# Fitting a minibinder to a Streptomycetaceae polyketide cyclase/dehydrase/lipid transport protein

The starting design was a 90-residue minibinder that laid its third and fourth helices across the strands of its target, a polyketide cyclase/dehydrase/lipid transport protein from Streptomycetaceae. Every structure and binding outcome described here was predicted by computation, not measured.

Target sequence: MSTLEEQIDIAAPVLAAWEQLHRVHEYPRFVDGVRSAHPHGRNLAHLGVAVGDAERSVDTEITDRGRGRVMAWRTLDSLRLSGAFALLPLDPRHTRLQIRVEYDPEAVHRAFGGPRGFAQAGAIERTVRADLRHFRELVEARVGAADGPPQEP

Starting binder sequence: MSEKELFELVDKYFSPKDARKVKELIKALKDEGLTAEEIKEILEEVANIKMKLFMREDLNEEALDLIDDLIDISMAYRKKLKRQARKERQ

In silico complex, binder last:
């Protein structure tokens, strides 16, 4: 089993980040390799994940913890991929998002195989960091729209 | 909940090192003796403890709720200090 930990600071209130995390149908907008995401209630999501030119279905269980500050998830199949998002309010307008992912590198390689999957630890880390930056952009844009558009590049 | 009951929960769910730090934070917040920077450092430390704990399947919701309560109290304390510093300058 391998563990990945990453974090990013977001210029948004903690509730805005929390609400965006729960917009499961929007995950294709920021999670690389997720082509579709369909929530089933509050506890389940059906994901379509790219594997080369094909798509693999992944069912995921979602559990909210810690009074709306932790969103845990795990795959329900042999992939054995699990993780959580945790939010820390830094001030009323800034939030730290922390992610921890636990995965079996052999199982991930078997399921997604080849150089375009999560076969290499360095590639996984770069992908997760990019996804976090895209998530930040999405949340910050939504907060900016609610407060009036910022004059940003 | 009493301080005694709170410390018993802390001892139940945290390593001895982390439990000591959490108890120190609780006491300091009651005594209002912390600077804004000290509170920021404590928040980062509590967040690191939270990061290690929130993936554990055996961790019950009371421990996670305690961590979130301490974060919320610390944030309120920082806000109070910021307002007091601004008022004293005027």
């Amino acid at each position: 089993m391998s563990t990945l930990e990453e974090q990013i600071d977001i210029a948004a209130p903690v509730l805005a980040a929390w609400e965006q995390l729960h917009r499961v149908h929007e995950y294709p907008r920021f999670v690389d390799g997720v082509r579709s995401a369909h929530p089933h209630g509050r506890n389940l999501a059906h994901l379509g994940v790219a594997v080369g030119d094909a798509e693999r279905s992944v069912d995921t269980e979602i559990t909210d913890r810690g009074r709306g500050r932790v969103m845990a998830w795990r795959t329900l199949d042999s992939l054995r991929l699990s993780g959580a998002f945790a939010l820390l309010p830094l001030d009323p307008r800034h939030t730290r998002l922390q992610i921890r992912v636990e995965y079996d590198p052999e199982a991930v390689h078997r399921a997604f195989g080849g150089p375009r999957g999560f076969a290499q630890a360095g590639a996984i880390e770069r992908t997760v960091r990019a996804d976090l930056r895209h998530f930040r952009e999405l949340v910050e844009a939504r907060v900016g729209a609610a407060d009036g558009p910022p004059q940003e590049p | 909940m009493s301080e005694k009951e709170l410390f018993e929960l802390v001892d139940k769910y945290f390593s001895p090192k982390d439990a000591r730090k959490v108890k120190e934070l609780i006491k300091a917040l009651k005594d209002e003796g912390l600077t804004a920077e000290e509170i920021k450092e404590i928040l980062e430390e509590v967040a690191n403890i939270k990061m290690k704990l929130f993936m554990r399947e055996d961790l019950n919701e009371e421990a996670l709720d305690l961590i979130d309560d301490l974060i919320d109290i610390s944030m309120a304390y920082r806000k109070k200090l910021k307002r007091q510093a601004r008022k004293e300058r005027q």

On binder helix 3, A47 rested against target L88 and M51 against target Q98. F54 covered target V70, A84, A86 and R100, with M55 alongside. On binder helix 4, acidic E61, D65, D69 and D72 formed salt bridges with a basic patch made of target R65, R67 and R69, while I71 and M75 lay along target L88 to D91.

## A47M/L59R/L64Q

The binder mutant A47M/L59R/L64Q was predicted to weaken binding greatly. Binder A47 had met target L88, L59 had made a backbone hydrogen bond to target R65, and L64 had lain against target R65, G66 and V70. The mutant could not be placed reliably, so crowding at position 47 or repulsion between arginines could only be conjectured. The starting design remained the current lead.

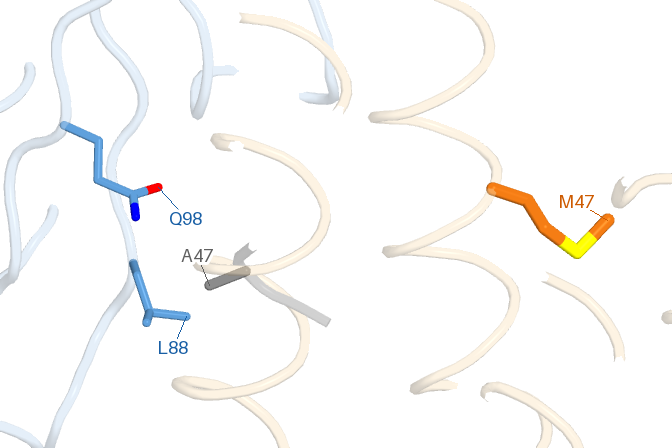
A47M near target L88 and Q98, overlaid on the earlier pose, with the old side chain gray, the new one orange and target residues blue. Only one of the repeated predictions is pictured each time, with dashes for its possible hydrogen bonds; only those that persist from model to model count as bonds in the text.

## L43W/E44W/M75Q

For L43W/E44W/M75Q, the predicted effect was negative. Binder L43 and E44 had only grazed target L88 and R96, whereas M75 had covered target P89 to D91. No dependable binding mode emerged to show whether the bulky tryptophans or the polar glutamine mattered more, and the mutant was dropped.

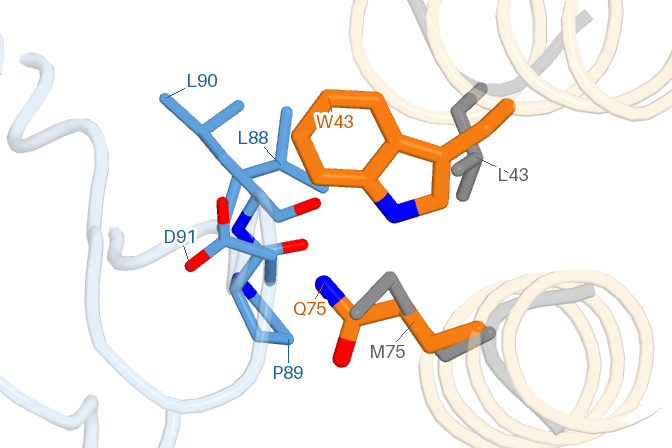
M75Q and L43W overlaid on the earlier pose, beside target L88 to D91.

## F54M/R78M

F54M/R78M was predicted to strengthen binding. Binder M54 kept the ring's former partners, added target Q98 and I99, and made a backbone hydrogen bond to target R65. Binder M78 gave up arginine's hydrogen bond to the backbone of target L90 and found no lasting replacement. Elsewhere, binder A47, K50 and M55 gained contacts. Flexible methionine may have let helix 3 settle more closely, although neither mutation was tried alone. This mutant became the current lead.

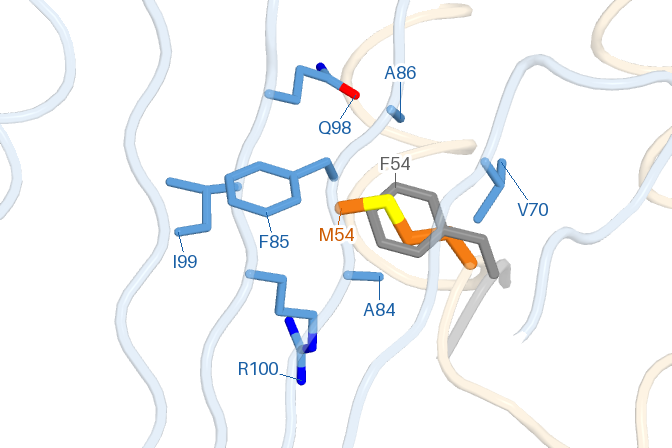
F54M among target V70, A84, A86, Q98, I99 and R100.

## M55I/R56W/E61L

The predicted effect of M55I/R56W/E61L was strongly negative. Binder M55 had spanned target S82 to A84, R100 and E102. R56 had made a backbone hydrogen bond to target R65, and binder E61 a salt bridge to the same arginine. Shorter, branched isoleucine and the loss of an acid were both plausible costs, but the mutant's placement was too uncertain to tell. The current lead stood.

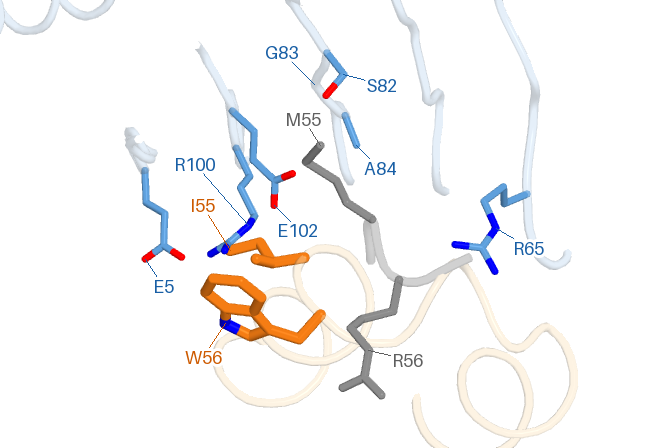
M55I and R56W overlaid on the earlier pose, near target R65, S82 to A84, R100 and E102.

## M54D/E61S/M75K

With M54D/E61S/M75K, binding was predicted to weaken sharply, and the mutant was discarded. Binder M54 had occupied a partly nonpolar surface around target V70, A84 and A86, where aspartate would probably shed water with little compensation. E61S removed the charge paired with target R65, and M75K altered the contact with target P89 to D91. No credible complex was obtained to separate these effects.

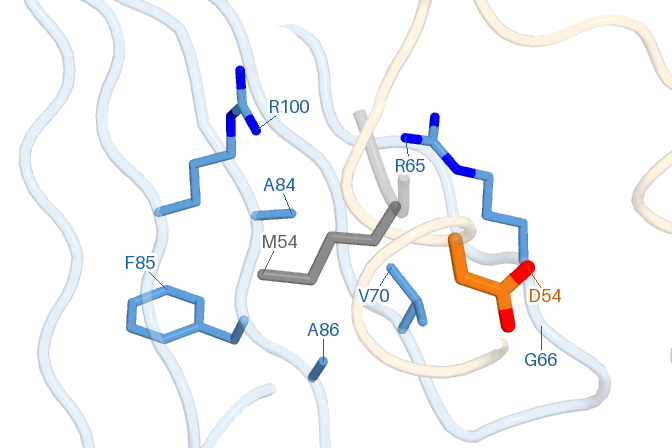
M54D beside target R65, V70, A84, A86 and R100.

## K50I/M51F/M55F

K50I/M51F/M55F was predicted to strengthen binding greatly and became the current lead. The binder shifted on the target. K50 had contacted target A86 and the backbone of L87, whereas I50 leaned on target L88. M51 had met target E5 and Q98, whereas F51 spread over target A86, L88, R96 and Q98. F55 kept methionine's contacts with target A84 and R100, exchanged the others for A86 and Q98, and made a backbone hydrogen bond to target R65.

Meanwhile, binder M54 left target V70 and A84 for R69, and binder E61 engaged target R67. The flat rings probably suited a surface of small alanines bordered by long side chains, although the gain belonged to the mutations jointly.

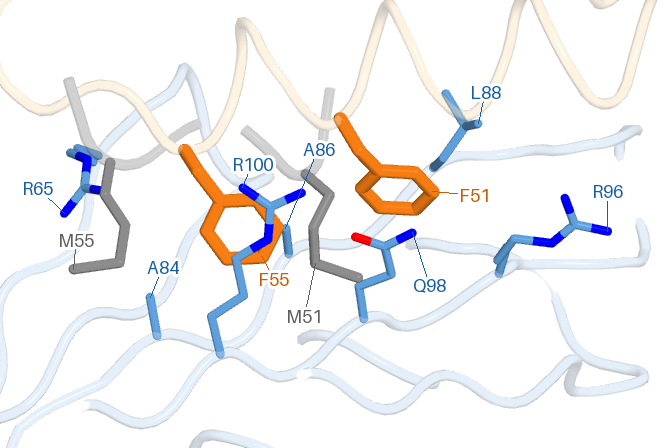
M55F and M51F with the old binder overlaid on the new pose, among target R65, A84, A86, L88, R96, Q98 and R100.

## F51L/L64Q/M78R

F51L/L64Q/M78R left predicted binding about the same and was not adopted. Binder L51 lost target A86 but retained L88, R96 and Q98, suggesting that a medium-sized hydrophobic group could replace the ring. Binder Q64 still met target G66 and R67, and binder R78 still met target L90. L64Q, earlier part of a damaging combination, was tolerated in this setting.

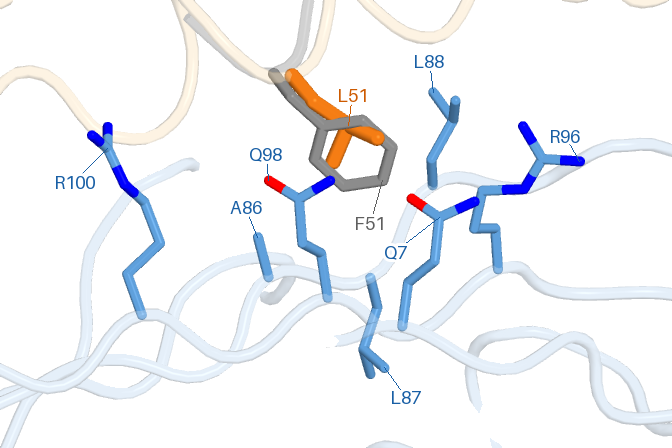
F51L against target A86, L88, R96 and Q98.

## F51W/D65W

F51W/D65W had a strongly negative predicted effect and was set aside. Binder W51 kept all the phenylalanine's partners and added target L87, but binder W65 only brushed target R67, where aspartate had formed a salt bridge. Binder I50, E61 and L64 also lost contacts. The larger rings may have disturbed the fit of their neighbors, compounding the loss of charge.

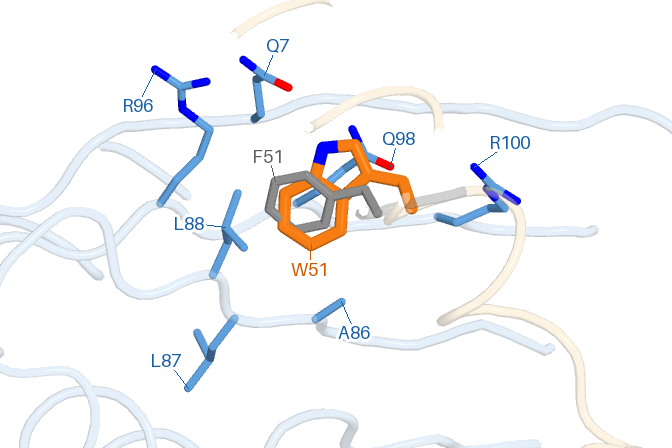
F51W against target A86 to L88, R96 and Q98.

## E44L/F55H/M75V

E44L/F55H/M75V was predicted to weaken binding, so the current lead was kept. E44L removed a salt bridge to target R96. Binder H55 hydrogen-bonded to target Q98 and still met R100, but no longer covered target A84 and A86. Binder V75 only skimmed target P89, on which methionine had rested. The new hydrogen bond apparently did not repay these losses.

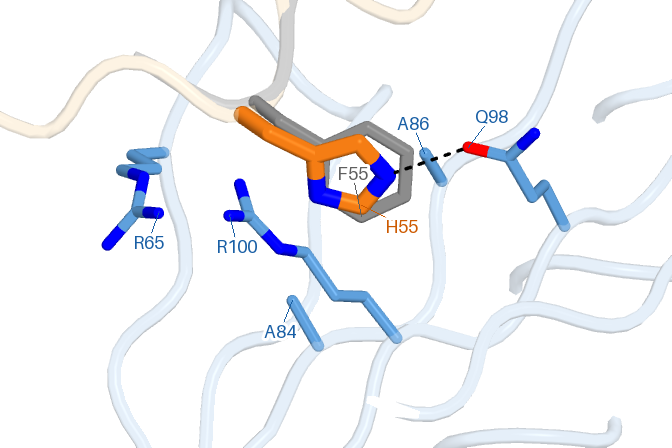
F55H near target R65, A84, A86, Q98 and R100.

## E61D/D65N

The predicted effect of E61D/D65N was neutral. Binder D61 preserved both the salt bridge and the backbone hydrogen bond to target R67, while binder N65 replaced its salt bridge to that arginine with a hydrogen bond. A neutral polar group seemed sufficient while nearby acids remained. The current lead was unchanged.

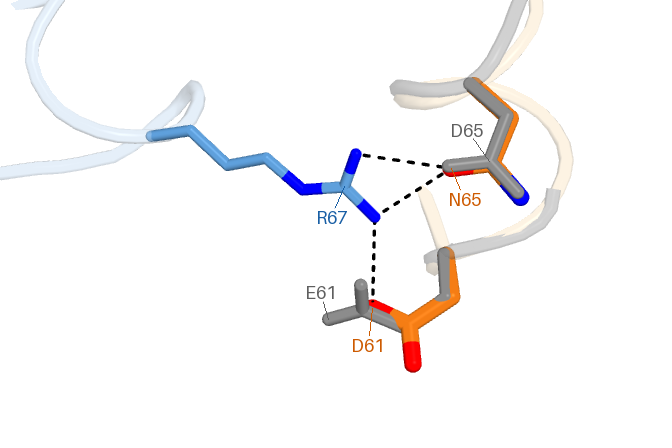
E61D and D65N beside target R67.

## E57D/L64M/I71T

E57D/L64M/I71T made little difference to predicted binding and was not carried forward. Binder position 57 stayed at the fringe of target R65, and M64 took over leucine's contacts with target G66 and R67. Binder T71 retained target R69, L88 and P89 and added a hydrogen bond to that arginine, perhaps offsetting its smaller nonpolar surface.

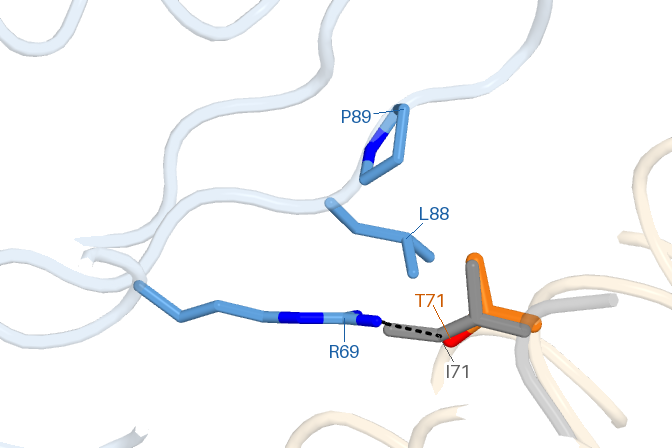
I71T beside target R69, L88 and P89.

## L64E/M75R

With L64E/M75R, predicted binding was essentially unchanged. Binder E64 kept target G66 and R67 and gained a salt bridge to target R69. Binder R75, however, made only glancing contact where methionine had rested on target P89 and D91. A gain and a loss may have cancelled, or both may have been minor. The current lead stayed.

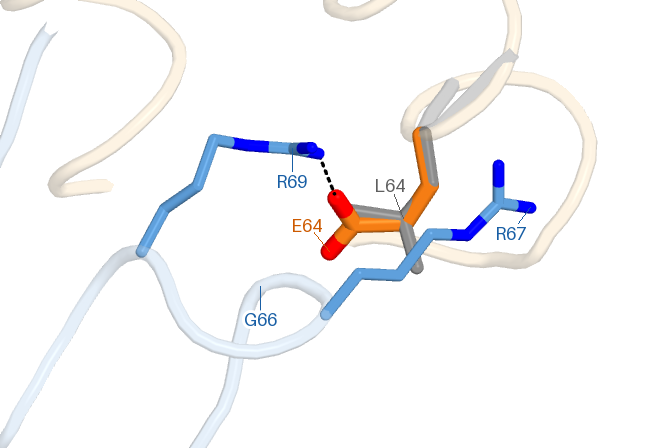
L64E beside target G66, R67 and R69.

## F51E/L64Y/I67E

F51E/L64Y/I67E was predicted to weaken binding severely and was rejected. Binder F51 had covered target A86, L88, R96 and Q98, L64 had met target G66 and R67, and binder I67 had scarcely reached target R69. The mutant had no trustworthy placement. A charge facing nonpolar target residues at binder position 51 was a likely cost, though not an isolated one.

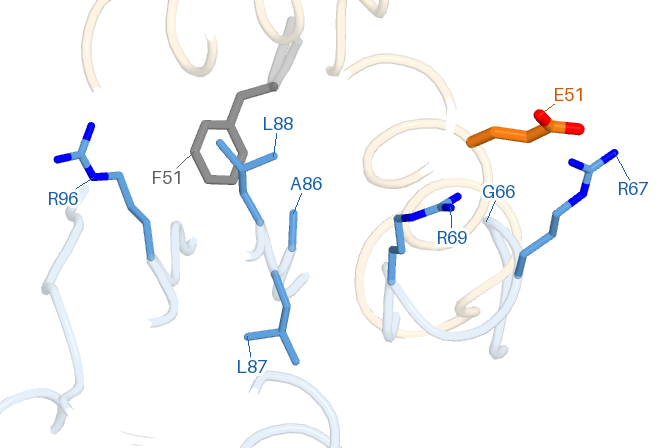
F51E overlaid on the earlier pose, with target A86 to L88 and R96.

## E57D/D68N

For E57D/D68N, the predicted effect was negligible, and the current lead was retained. Binder position 57 remained marginal to target R65. Binder D68 had formed salt bridges with target R67 and R69, whereas N68 only hydrogen-bonded to the latter. As at binder position 65, an individual charge appeared dispensable.

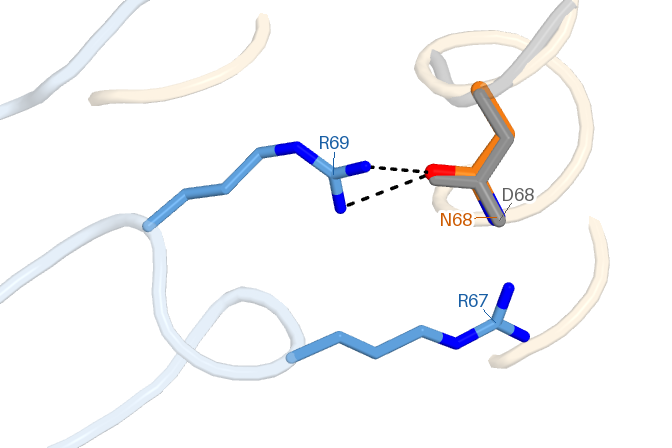
D68N beside target R67 and R69.

## N48S/I50F/F51S

The predicted effect of N48S/I50F/F51S was large and negative. Binder S48 lost a faint contact with target Q98, and F50 lost isoleucine's hold on target L88. Binder S51 offered only a hydrogen bond to target Q98 in place of the ring's broad coverage. The binder moved, and its E61 parted from target R67, suggesting that helix 3 packing helped to position helix 4. The mutant was not kept.

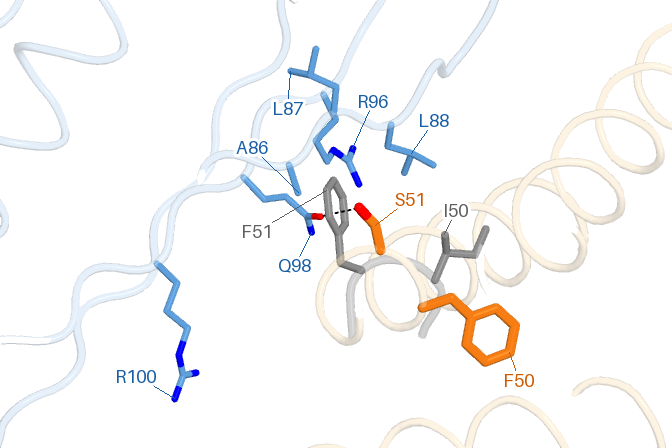
F51S and I50F near target A86 to L88, R96 and Q98.

## F51N/F55Y/R56E

F51N/F55Y/R56E was predicted to weaken binding greatly and did not replace the current lead. Binder N51 left target A86 and L88 and merely grazed target E5 and Q98. Of the phenylalanine's partners, binder Y55 kept only target R100. Binder E56 turned a slight contact with target R65 into a backbone hydrogen bond, apparently too little to offset the lost nonpolar packing.

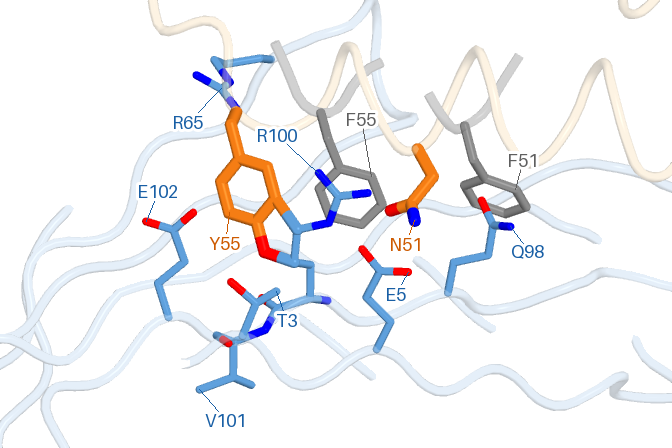
F55Y and F51N with the old binder overlaid on the new pose, near target E5, R65, Q98 and R100.

## The resulting design: K50I/M51F/F54M/M55F/R78M

The best design overall combined F54M/R78M with K50I/M51F/M55F. Its interface was modelled with confidence, and it was predicted to bind far more strongly than the starting design.

Final binder sequence: MSEKELFELVDKYFSPKDARKVKELIKALKDEGLTAEEIKEILEEVANIIFKLMFREDLNEEALDLIDDLIDISMAYMKKLKRQARKERQ

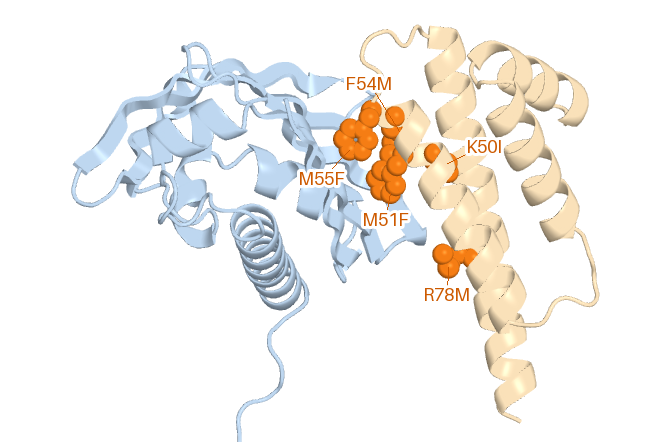
The whole final complex, with the target pale blue, the binder pale orange and side chains that differ from the start as orange spheres.

## What this target wants from a binder

The predictions favored a hydrophobic face on binder helix 3, with F51 and F55 covering target A84, A86, L88 and the neighboring long side chains. Binder I50 and M54 flanked them, meeting target L88 and R69 respectively. Leucine was also tolerated at binder position 51.

On helix 4, they favored acidic or hydrogen-bonding groups facing target R67 and R69: either acid at binder position 61, and aspartate at 65 and 68, with asparagine tolerated at each in separate mutants. Binder position 64 accepted leucine, glutamine, methionine or glutamate, 71 accepted isoleucine or threonine, and 75 and 78 accepted methionine or arginine. At the edges, binder E44 and K82 paired with target R96 and D91 respectively.

The predictions disfavored combinations that put small polar groups, a charge or tryptophan at binder position 51, aspartate at 54, or isoleucine, histidine or tyrosine at 55, as well as those that made 61 or 65 hydrophobic. Because mutations always came in groups, these preferences remained inferences. The recurring pattern to avoid was trading nonpolar coverage of the target's strands for an extra hydrogen bond.